How does a small protein grip an exposed strand edge that runs beside a greasy patch of helices? The strand offers backbone hydrogen bonds, while the patch offers nonpolar side chains with polar ones at its rim. That is the problem this bacterial GAF domain-containing protein sets for a 68-residue minibinder.

Target: MVLQFMPVSLDNFIRLVANVFDSFTAALFIRSDQGDDLRLVAWESLSPYIVPGCNIGIGQGLIGWVAREGKRLHATCFDRDTRTLGIYSRDIDIKAFLATPLPGGAGVLMVDSKNRYSFPEKKQRILEDCAVVASDLWSSWKSSRELRFYSRWNKWRHGLSGEIEHLLASLKELLGLKCGLVAFHERGNNIFIIKATIGLPQKVRLEGESFDMRKGLVGWLLRYKKHLILSRYGADKHKSYFLWPGEPFDRGPVAIGLFQPIKAGALVWILTGDTDLSGWPEGLAELLVFSLDRVINDYTAKIPEI

Starting binder: SEIDEFKRFMEKQETAYVSLESPNGSRDIEEIENTPLAKEVFSYVDEHFEILHKIEDSGFILLFVRKK

Computed backbone of the complex, before any changes:
Amino acid sequence: MVLQFMPVSLDNFIRLVANVFDSFTAALFIRSDQGDDLRLVAWESLSPYIVPGCNIGIGQGLIGWVAREGKRLHATCFDRDTRTLGIYSRDIDIKAFLATPLPGGAGVLMVDSKNRYSFPEKKQRILEDCAVVASDLWSSWKSSRELRFYSRWNKWRHGLSGEIEHLLASLKELLGLKCGLVAFHERGNNIFIIKATIGLPQKVRLEGESFDMRKGLVGWLLRYKKHLILSRYGADKHKSYFLWPGEPFDRGPVAIGLFQPIKAGALVWILTGDTDLSGWPEGLAELLVFSLDRVINDYTAKIPEI
Amino acid sequence: SEIDEFKRFMEKQETAYVSLESPNGSRDIEEIENTPLAKEVFSYVDEHFEILHKIEDSGFILLFVRKK
């Protein structure tokens, strides 16, 4: 009898999955908040060629098919370039593949092998049970991180004060982002004006500059009156930009845009950086706008008309 | 001992994985559950933890547990 025991973590869990299946790789993908792709969040592999943080589009390849159809997939004889799996940077000798969706379409759990016929029906049912555990682990971990974020948010919102530049700086710190801006659109205009920036090179000055309402992501947020959270910001050569292509914002993979209506028109807050967004709760943008709105409306309400 | 080491580990845990495996899959689930080691492990787990998930196959049991 072999007894094993370990602390709960995604890394320990995926290692257990790899061991139970004698797999070459075991990997867990989670569907993005936008719902259009899968993000690799945990893996255990004998290969040095796993692409860290790789994304797979819904319906793309075998893993994307599992996410789209919500059905287990077993390939007993994989005879294609293994790069088509979407997780390897090189073609290696993978012969078998098994993947199953997580409950509620939350993601995909997969294993592969260099041996043909590695995953008989019993193993396939076990992977489905593992997917239930993976879903619960991810939910519990995300909930725990969300509680920590709410604690930080509550402290942040009680400390909110000062001018728009200070508010932008405090928002950047709360979210763990690198750089961004605030733009103002006056009701009835076809332009917006940059009110503040943060995290730009000292020689770059955008404050007071005007842009057409169709310019970049800022214009998009103003026209559609929507919030935006991107987990792959700047990954595509046809990629969105805040204001113009080649702008001096040091992009990270994460971007967040907030649309805030005010009496005179609207504000847009947009930031980017490399942060762990796993703790960001559902409705984060609404939560942030609500908090900022109380401070900004208090200022406008206290300024008497002349 | 192995069981003492297990108990010392588990005392510090809010949640844990616990697995029992028969070498080469030589035992079914009932045979595993009836071993002296498994009886001590399950007795301890039942007393101090709730089982959130249980995964069973021929020769293999995996528990995901949380402290009561």
């Amino acid at each position: 009898m072999v007894l094993q025991f370990m602390p709960v973590s995604l890394d320990n869990f995926i290692r257990l999955v790899a061991n139970v299946f004698d797999s070459f790789t075991a990997a867990l993908f989670i569907r993005s908040d936008q719902g259009d792709d899968l993000r690799l969040v945990a893996w255990e592999s004998l290969s040095p060629y796993i692409v860290p943080g790789c994304n797979i589009g819904i319906g793309q390849g075998l893993i994307g098919w599992v996410a789209r159809e919500g059905k287990r997939l077993h390939a007993t004889c994989f005879d294609r370039d293994t790069r088509t799996l979407g997780i390897y940077s090189r073609d290696i000798d993978i012969k078998a593949f098994l993947a199953t969706p997580l409950p509620g379409g939350a993601g995909v759990l997969m294993v592969d092998s260099k041996n043909r016929y590695s995953f008989p029906e019993k193993k396939q049912r076990i992977l489905e049970d593992c997917a239930v555990v993976a879903s619960d682990l991810w939910s519990s971990w995300k909930s725990s991180r969300e509680l920590r974020f709410y604690s930080r948010w509550n402290k942040w919102r009680h400390g909110l004060s000062g001018e728009i530049e200070h508010l932008l700086a405090s928002l950047k710190e709360l979210l763990g982002l690198k750089c961004g801006l605030v733009a103002f659109h006056e009701r009835g205009n076809n332009i917006f004006i940059i009110k503040a920036t943060i995290g730009l090179p000292q020689k770059v000055r955008l404050e007071g500059e005007s842009f057409d309402m169709r310019k970049g992501l800022v214009g998009w947020l103003l026209r559609y009156k929507k919030h935006l959270i991107l987990s792959r910001y700047g990954a595509d050569k046809h990629k969105s930009y805040f204001l113009w292509p080649g702008e001096p914002f040091d992009r990270g993979p994460v971007a967040i845009g907030l649309f805030q209506p005010i009496k005179a028109g609207a504000l847009v807050w947009i930031l980017t950086g490399d942060t762990d967004l796993s703790g960001w709760p559902e409705g984060l943008a609404e939560l942030l706008v609500f908090s900022l709105d109380r401070v900004i409306n208090d200022y406008t309400a206290k300024i008497p008309e002349i | 001992s192995e069981i003492d080491e297990f108990k010392r580990f588990m005392e510090k845990q809010e949640t844990a994985y616990v697995s029992l495996e028969s070498p080469n899959g030589s035992r079914d689930i009932e045979e595993i559950e009836n071993t002296p080691l498994a009886k001590e492990v399950f007795s301890y787990v039942d007393e101090h933890f709730e089982i959130l998930h249980k995964i069973e196959d021929s020769g293999f049991i995996l528990l995901f547990v949380r402290k009561k």

Every structure and outcome here is a computed prediction, with no laboratory measurement behind it. At the start, the binder's first strand pairs with the target's Val2, Gln4 and Met6. Binder helices cover the target's Met1, Leu3 and Phe5, and the binder's sheet faces the target's helices. Swaps always refer to the binder, and each trial is compared with the running best.

What happens when the starting design takes Glu2Lys, Tyr17Lys, Leu20Ile and Phe64Leu? Predicted affinity decreases, and the trial is set aside. The variant has no reliable pose, so its contacts are unknown. Tyr17 originally lies among the target's Met6, Val8, Phe13, Leu16 and Leu137, with Phe64 also touching Val8 and Leu137. A charged lysine plausibly suits that oily spot poorly, though no swap is isolated.

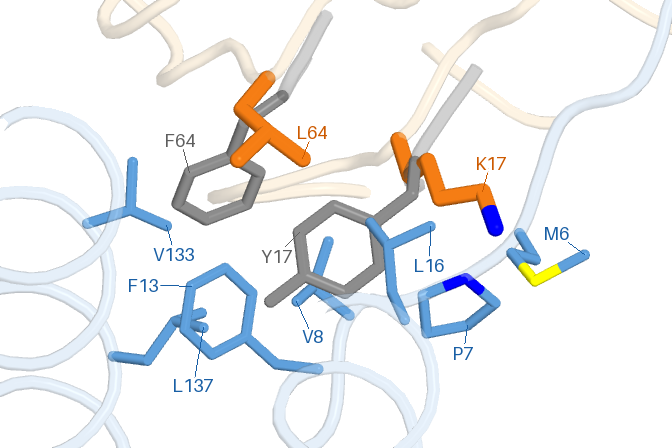
Tyr17Lys and Phe64Leu near the target's Met6, Val8, Phe13 and Leu137, with old side chains gray, new ones orange and target residues blue. In every panel, a dashed line is a polar contact in that particular model; only those that persist from model to model count as bonds in the text.

How do Glu2Gln, Phe9Trp, Pro23Leu and Leu62Glu fare? The modelled interaction gets weaker, again without a trustworthy pose, and the starting design stays. Phe9, in the binder's first helix, rests on the target's Phe5, Met6 and Pro7, where tryptophan may be too bulky. Glu62 could also bring charge near the target's Leu16.

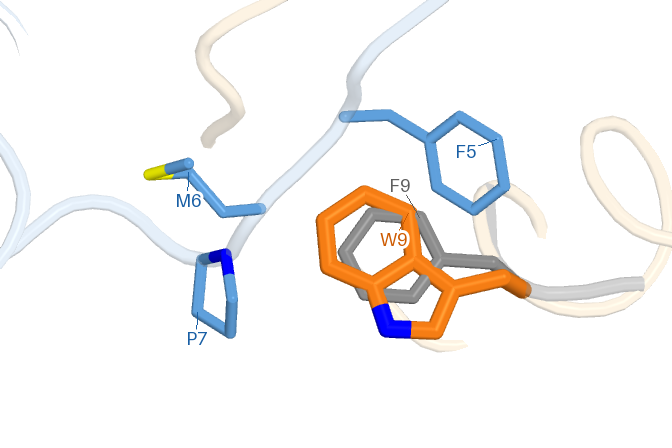
Phe9Trp, laid onto the earlier design's pose, beside the target's Phe5, Met6 and Pro7.

What about Glu2Ile, Leu20Phe, Glu21Ile and Pro23Thr? This variant is predicted to bind more tightly and becomes the running best. Position 2 shifts from the target's Leu3 to its Phe5, while Phe20 still covers the target's Met1 and Leu3. Ile21 keeps the strand pairing, and Thr23, in a loop, adds a hydrogen bond to the backbone of the target's Met1. That bond and the greasier side chains may help, but the credit is shared.

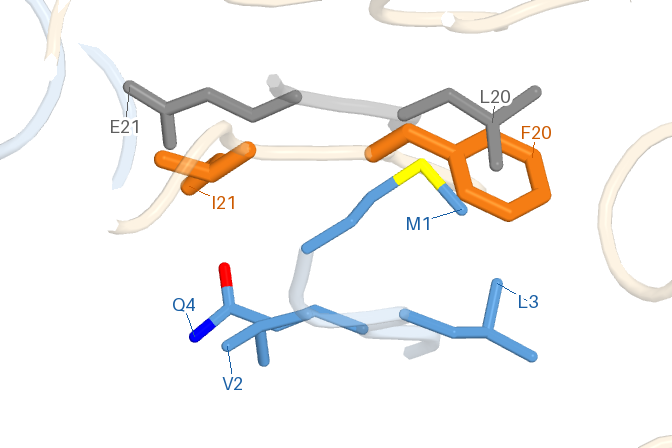
Leu20Phe and Glu21Ile along the target's Met1, Val2, Leu3 and Gln4.

What follows from Ser19Lys, Phe20Gln, Ile55Val and Phe60Tyr? Predicted affinity decreases sharply, no convincing pose emerges, and none is kept. In the running best, Phe20 covers the target's Met1 and Leu3, Ile55 its Asp129 and Cys130, and Phe60 its Val20 and Ile126. Making these side chains smaller or more polar, with a new charge on the pairing strand, may erode several contacts at once.

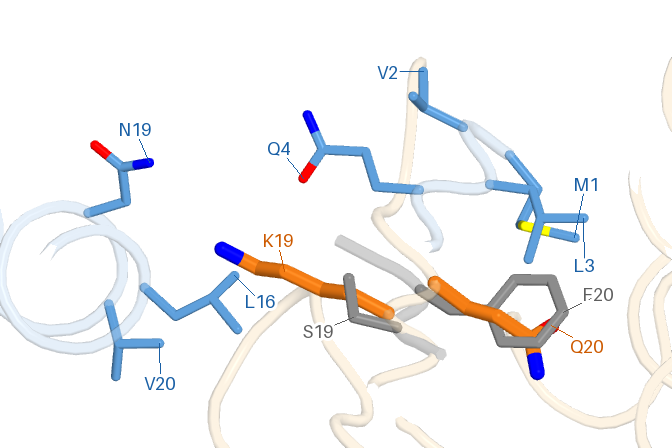
Ser19Lys and Phe20Gln near the target's Met1 to Gln4, Leu16, Asn19 and Val20.

How does the binder respond to Ala16His, Phe20Leu, Arg27Tyr and Ile32Leu? The set is predicted to be strongly deleterious and is dropped. Ala16 only grazes the target's Met6 and Val8, Phe20 and Ile32 both touch its Met1, and Arg27 has no consistent partner. Histidine might crowd the strand pairing, but without a dependable pose the cause stays open.

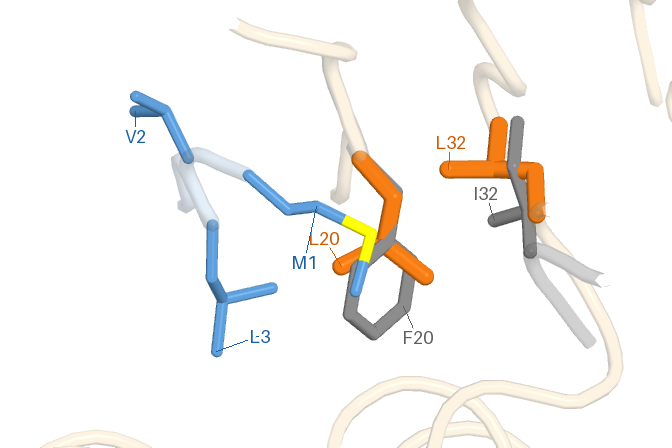
Phe20Leu and Ile32Leu beside the target's Met1, Val2 and Leu3.

What does Tyr17Phe do alone? Predicted affinity increases greatly, making this the running best. The residue keeps its backbone bond to the target's Met6 and its contacts with Val8, Asn12, Phe13 and Leu16, and now reaches Leu137. The binder's Ser19 also gains a hydrogen bond to the target's Gln4. Only a hydroxyl is removed, which suggests that burying it in this largely nonpolar pocket is costly.

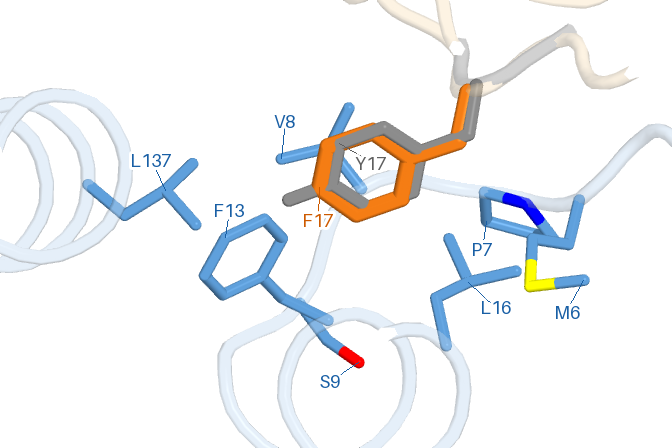
Tyr17Phe among the target's Met6, Val8, Phe13, Leu16 and Leu137.

What is the effect of Ile21Glu? It is predicted to be neutral, so Ile21 stays. The backbone bond to the target's Val2 persists, and glutamate gains a hydrogen bond to the target's Asn19 while the binder's Ser19 loses its new one to Gln4. The gain and loss may cancel.

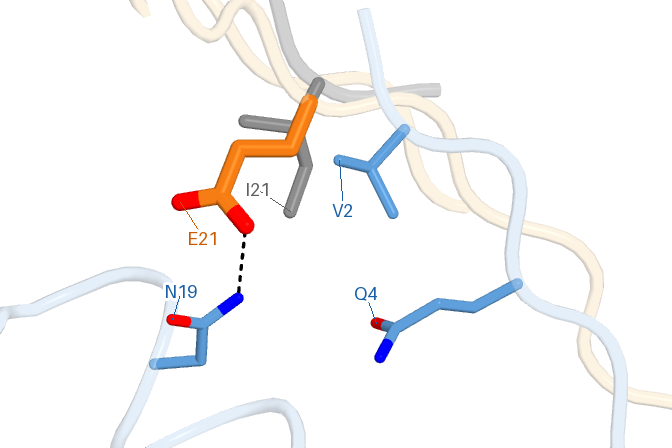
Ile21Glu near the target's Val2, Gln4 and Asn19.

Where do Phe6Val and Gln13Leu lead? The modelled interaction gets much weaker, and both are discarded. Phe6 spans the target's Leu3 and Phe5, whereas valine reaches only Phe5, and the binder's Ile2 and Val41 lose their contacts there too. Position 13 gives up just a faint touch on the target's Pro7, so the missing ring is the likelier cause.

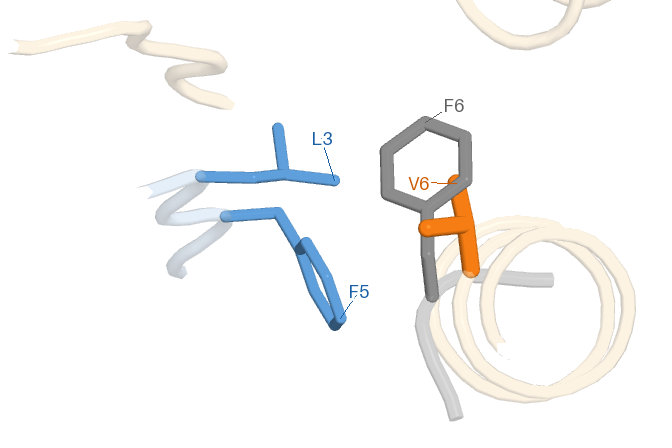
Phe6Val against the target's Leu3 and Phe5.

What comes of Ile2Gln, Phe6Met, Ile32Phe and His53Tyr? The variant is predicted to bind more weakly and is not kept. Position 2 moves from the target's Phe5 to Leu3, while Met6, like valine, misses Leu3. Phe32 still touches the target's Met1, but Thr23 loses its bond there. Tyr53, on the binder's second strand, adds the target's Val132 yet gives up histidine's hydrogen bond to Asp136. Any of these losses could contribute.

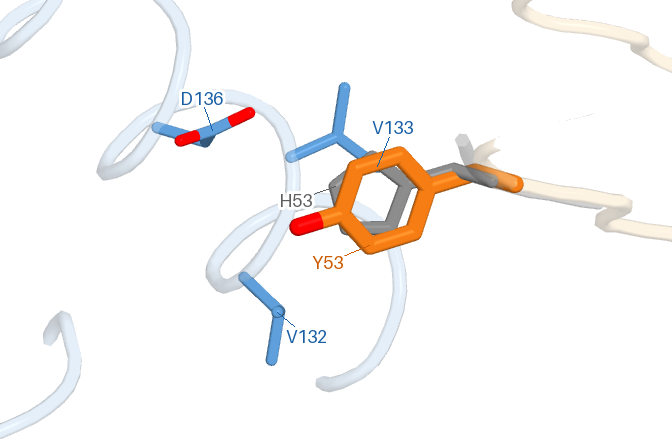
His53Tyr beside the target's Val132, Val133 and Asp136.

How do Phe20Leu and Ile21Glu work together? Predicted affinity is about unchanged, and the running best stands. Leucine covers the target's Met1 and Leu3 as phenylalanine does, and strand pairing holds, although the binder's Asp57 loses a salt bridge to the target's Lys122. Either hydrophobic residue seems to serve at position 20, so Phe20Leu alone is unlikely to explain the fifth trial.

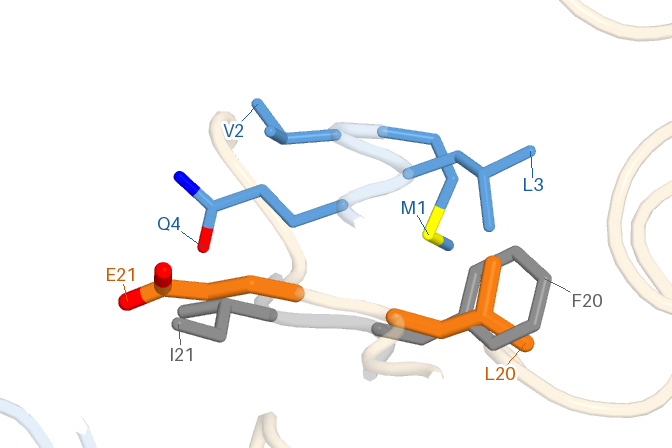
Phe20Leu and Ile21Glu along the target's Met1 to Gln4.

What if Ser19Leu accompanies Ile21Glu? The modelled interaction gets stronger, and the pair enters the running best. Leu19 keeps the backbone bond to the target's Gln4 and trades serine's side-chain bond for contact with Gln4, Leu16 and Val20. Glu21 again bonds to the target's Asn19. Since Ile21Glu alone is predicted to be neutral, the gain probably comes from leucine covering the nonpolar helix face.

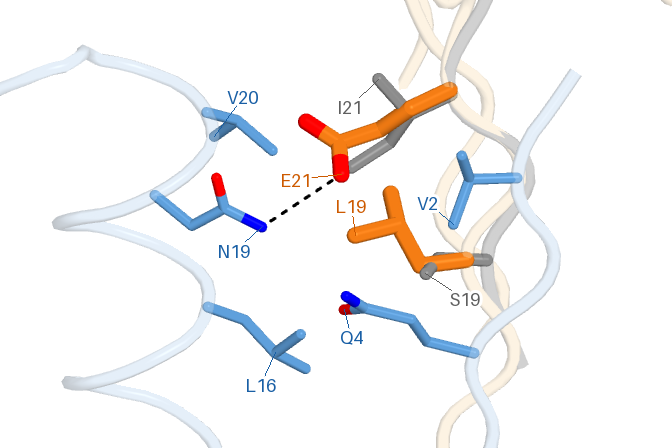
Ser19Leu and Ile21Glu near the target's Gln4, Leu16, Asn19 and Val20.

What do Glu5Ala, Glu21Lys, Ile32Phe and Phe64Gln bring? Together they are predicted to be neutral, and none is adopted. Lys21 bonds to the target's Asn19 and forms a salt bridge with its Asp22, while Gln64 only brushes the target's Val8, Val133 and Leu137, which phenylalanine covers. Contacts at positions 5 and 32 are unchanged. A polar gain may offset lost packing, or neither may matter much.

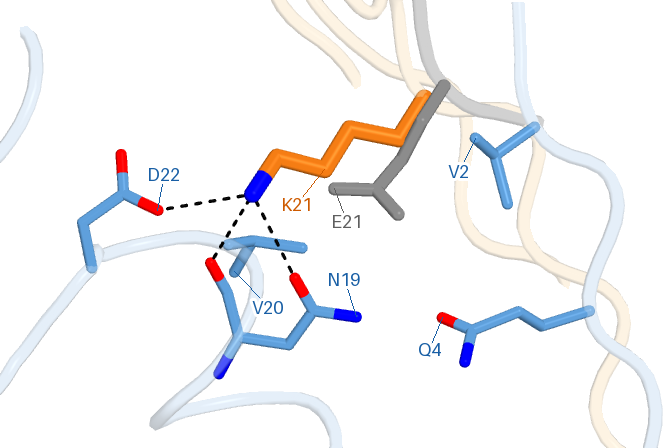
Glu21Lys near the target's Asn19, Val20 and Asp22.

How do Val18Ala, Phe20Met, Phe60Tyr and Leu62Lys turn out? Predicted affinity decreases steeply, so the running best remains. Met20 loses the target's Met1, Tyr60 leaves its Val20, and Lys62 lacks leucine's light contact with its Phe13 and Leu16. Ala18 settles against the target's Phe5, and contacts shift across the binder's helices. Added polarity facing the target's helices may unseat the binder, though no single swap can be blamed.

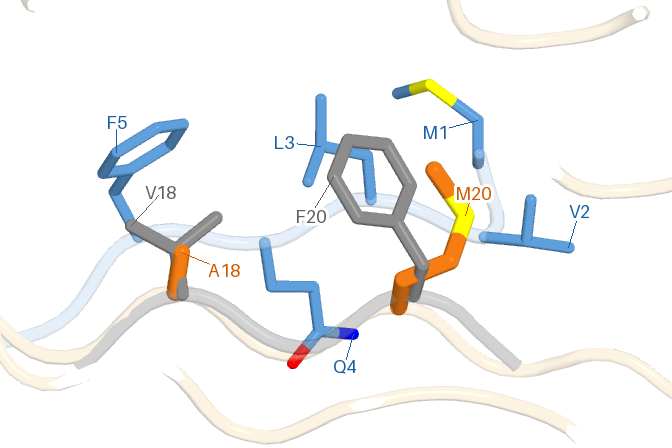
Phe20Met and Val18Ala along the target's Met1 to Phe5.

What difference does Glu5Leu make? The modelled interaction stays much the same, and Glu5 is retained. Both side chains merely skim the target's Phe5, although the binder's Leu37 gains contact with the target's Met1. Position 5 seems too peripheral for extra greasiness to matter.

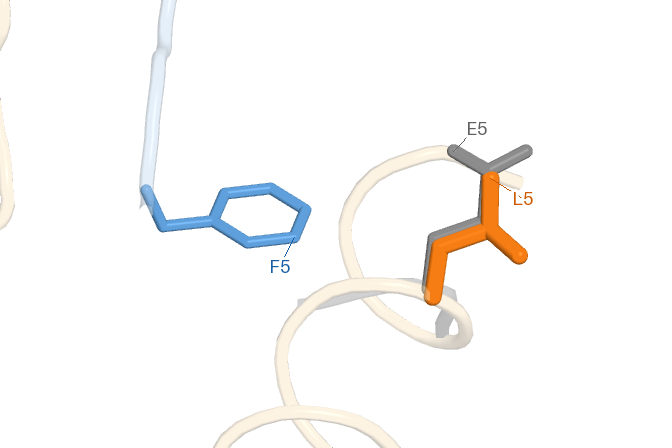
Glu5Leu beside the target's Phe5.

What happens with Phe17Tyr? The swap is predicted to be strongly deleterious and is rejected. Both rings touch the same target residues, so the contacts do not explain the drop. It mirrors the sixth trial, however, supporting the inference that this pocket disfavors a buried hydroxyl.

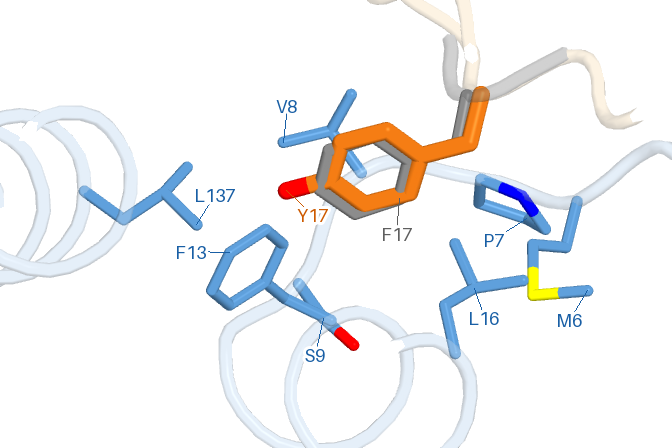
Phe17Tyr among the target's Met6, Val8, Phe13, Leu16 and Leu137.

What does Phe9Leu do? The variant is predicted to bind far more weakly, and Phe9 stays. Leucine keeps the target's Phe5 but loses its Met6 and Pro7, and the binder's Ile2 and Phe6 slip off Phe5 as other residues move in. The phenyl ring appears to seat this helix against the target's strand.

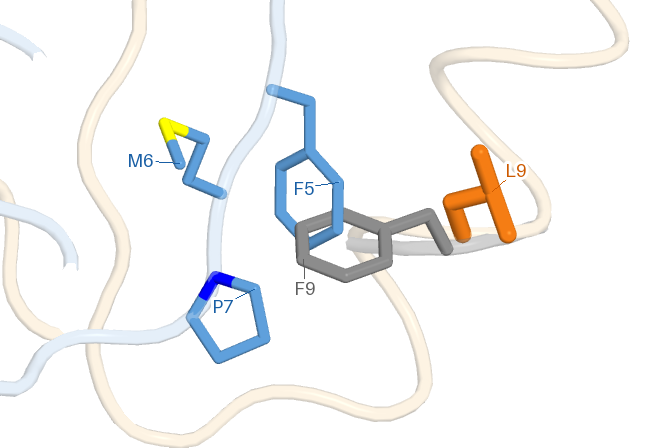
Phe9Leu beside the target's Phe5, Met6 and Pro7.

The overall best comes from the eleventh trial, carrying Glu2Ile, Tyr17Phe, Ser19Leu, Leu20Phe and Pro23Thr, with Glu21 restored. It has a confidently modelled interface and is predicted to bind far more tightly than the start.

Final binder: SIIDEFKRFMEKQETAFVLFESTNGSRDIEEIENTPLAKEVFSYVDEHFEILHKIEDSGFILLFVRKK

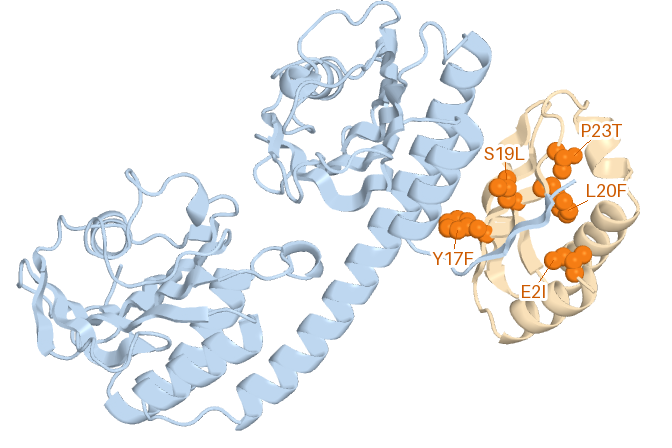
The whole final complex, with the target pale blue, the binder pale orange and side chains that differ from the start as orange spheres.

What, then, does this target want? The predictions favor a strand paired through binder positions 17, 19 and 21, with hydrophobic side chains on both faces. The clearest preferences are Phe17 in the pocket by the target's Phe13 and Leu137, and Phe9 across its Phe5, Met6 and Pro7. Leu19 against the target's Leu16 and Val20 is also favored, as probably is Phe6 over its Leu3 and Phe5. Position 20 accepts phenylalanine or leucine, while positions 5 and 21 tolerate varied chemistry. Ile2, Thr23 and His53 make plausible contributions, though none is tested alone. The predictions argue against a hydroxyl at 17, smaller side chains at 9 and probably 6, and, less certainly, added polarity at 60 or charge at 62.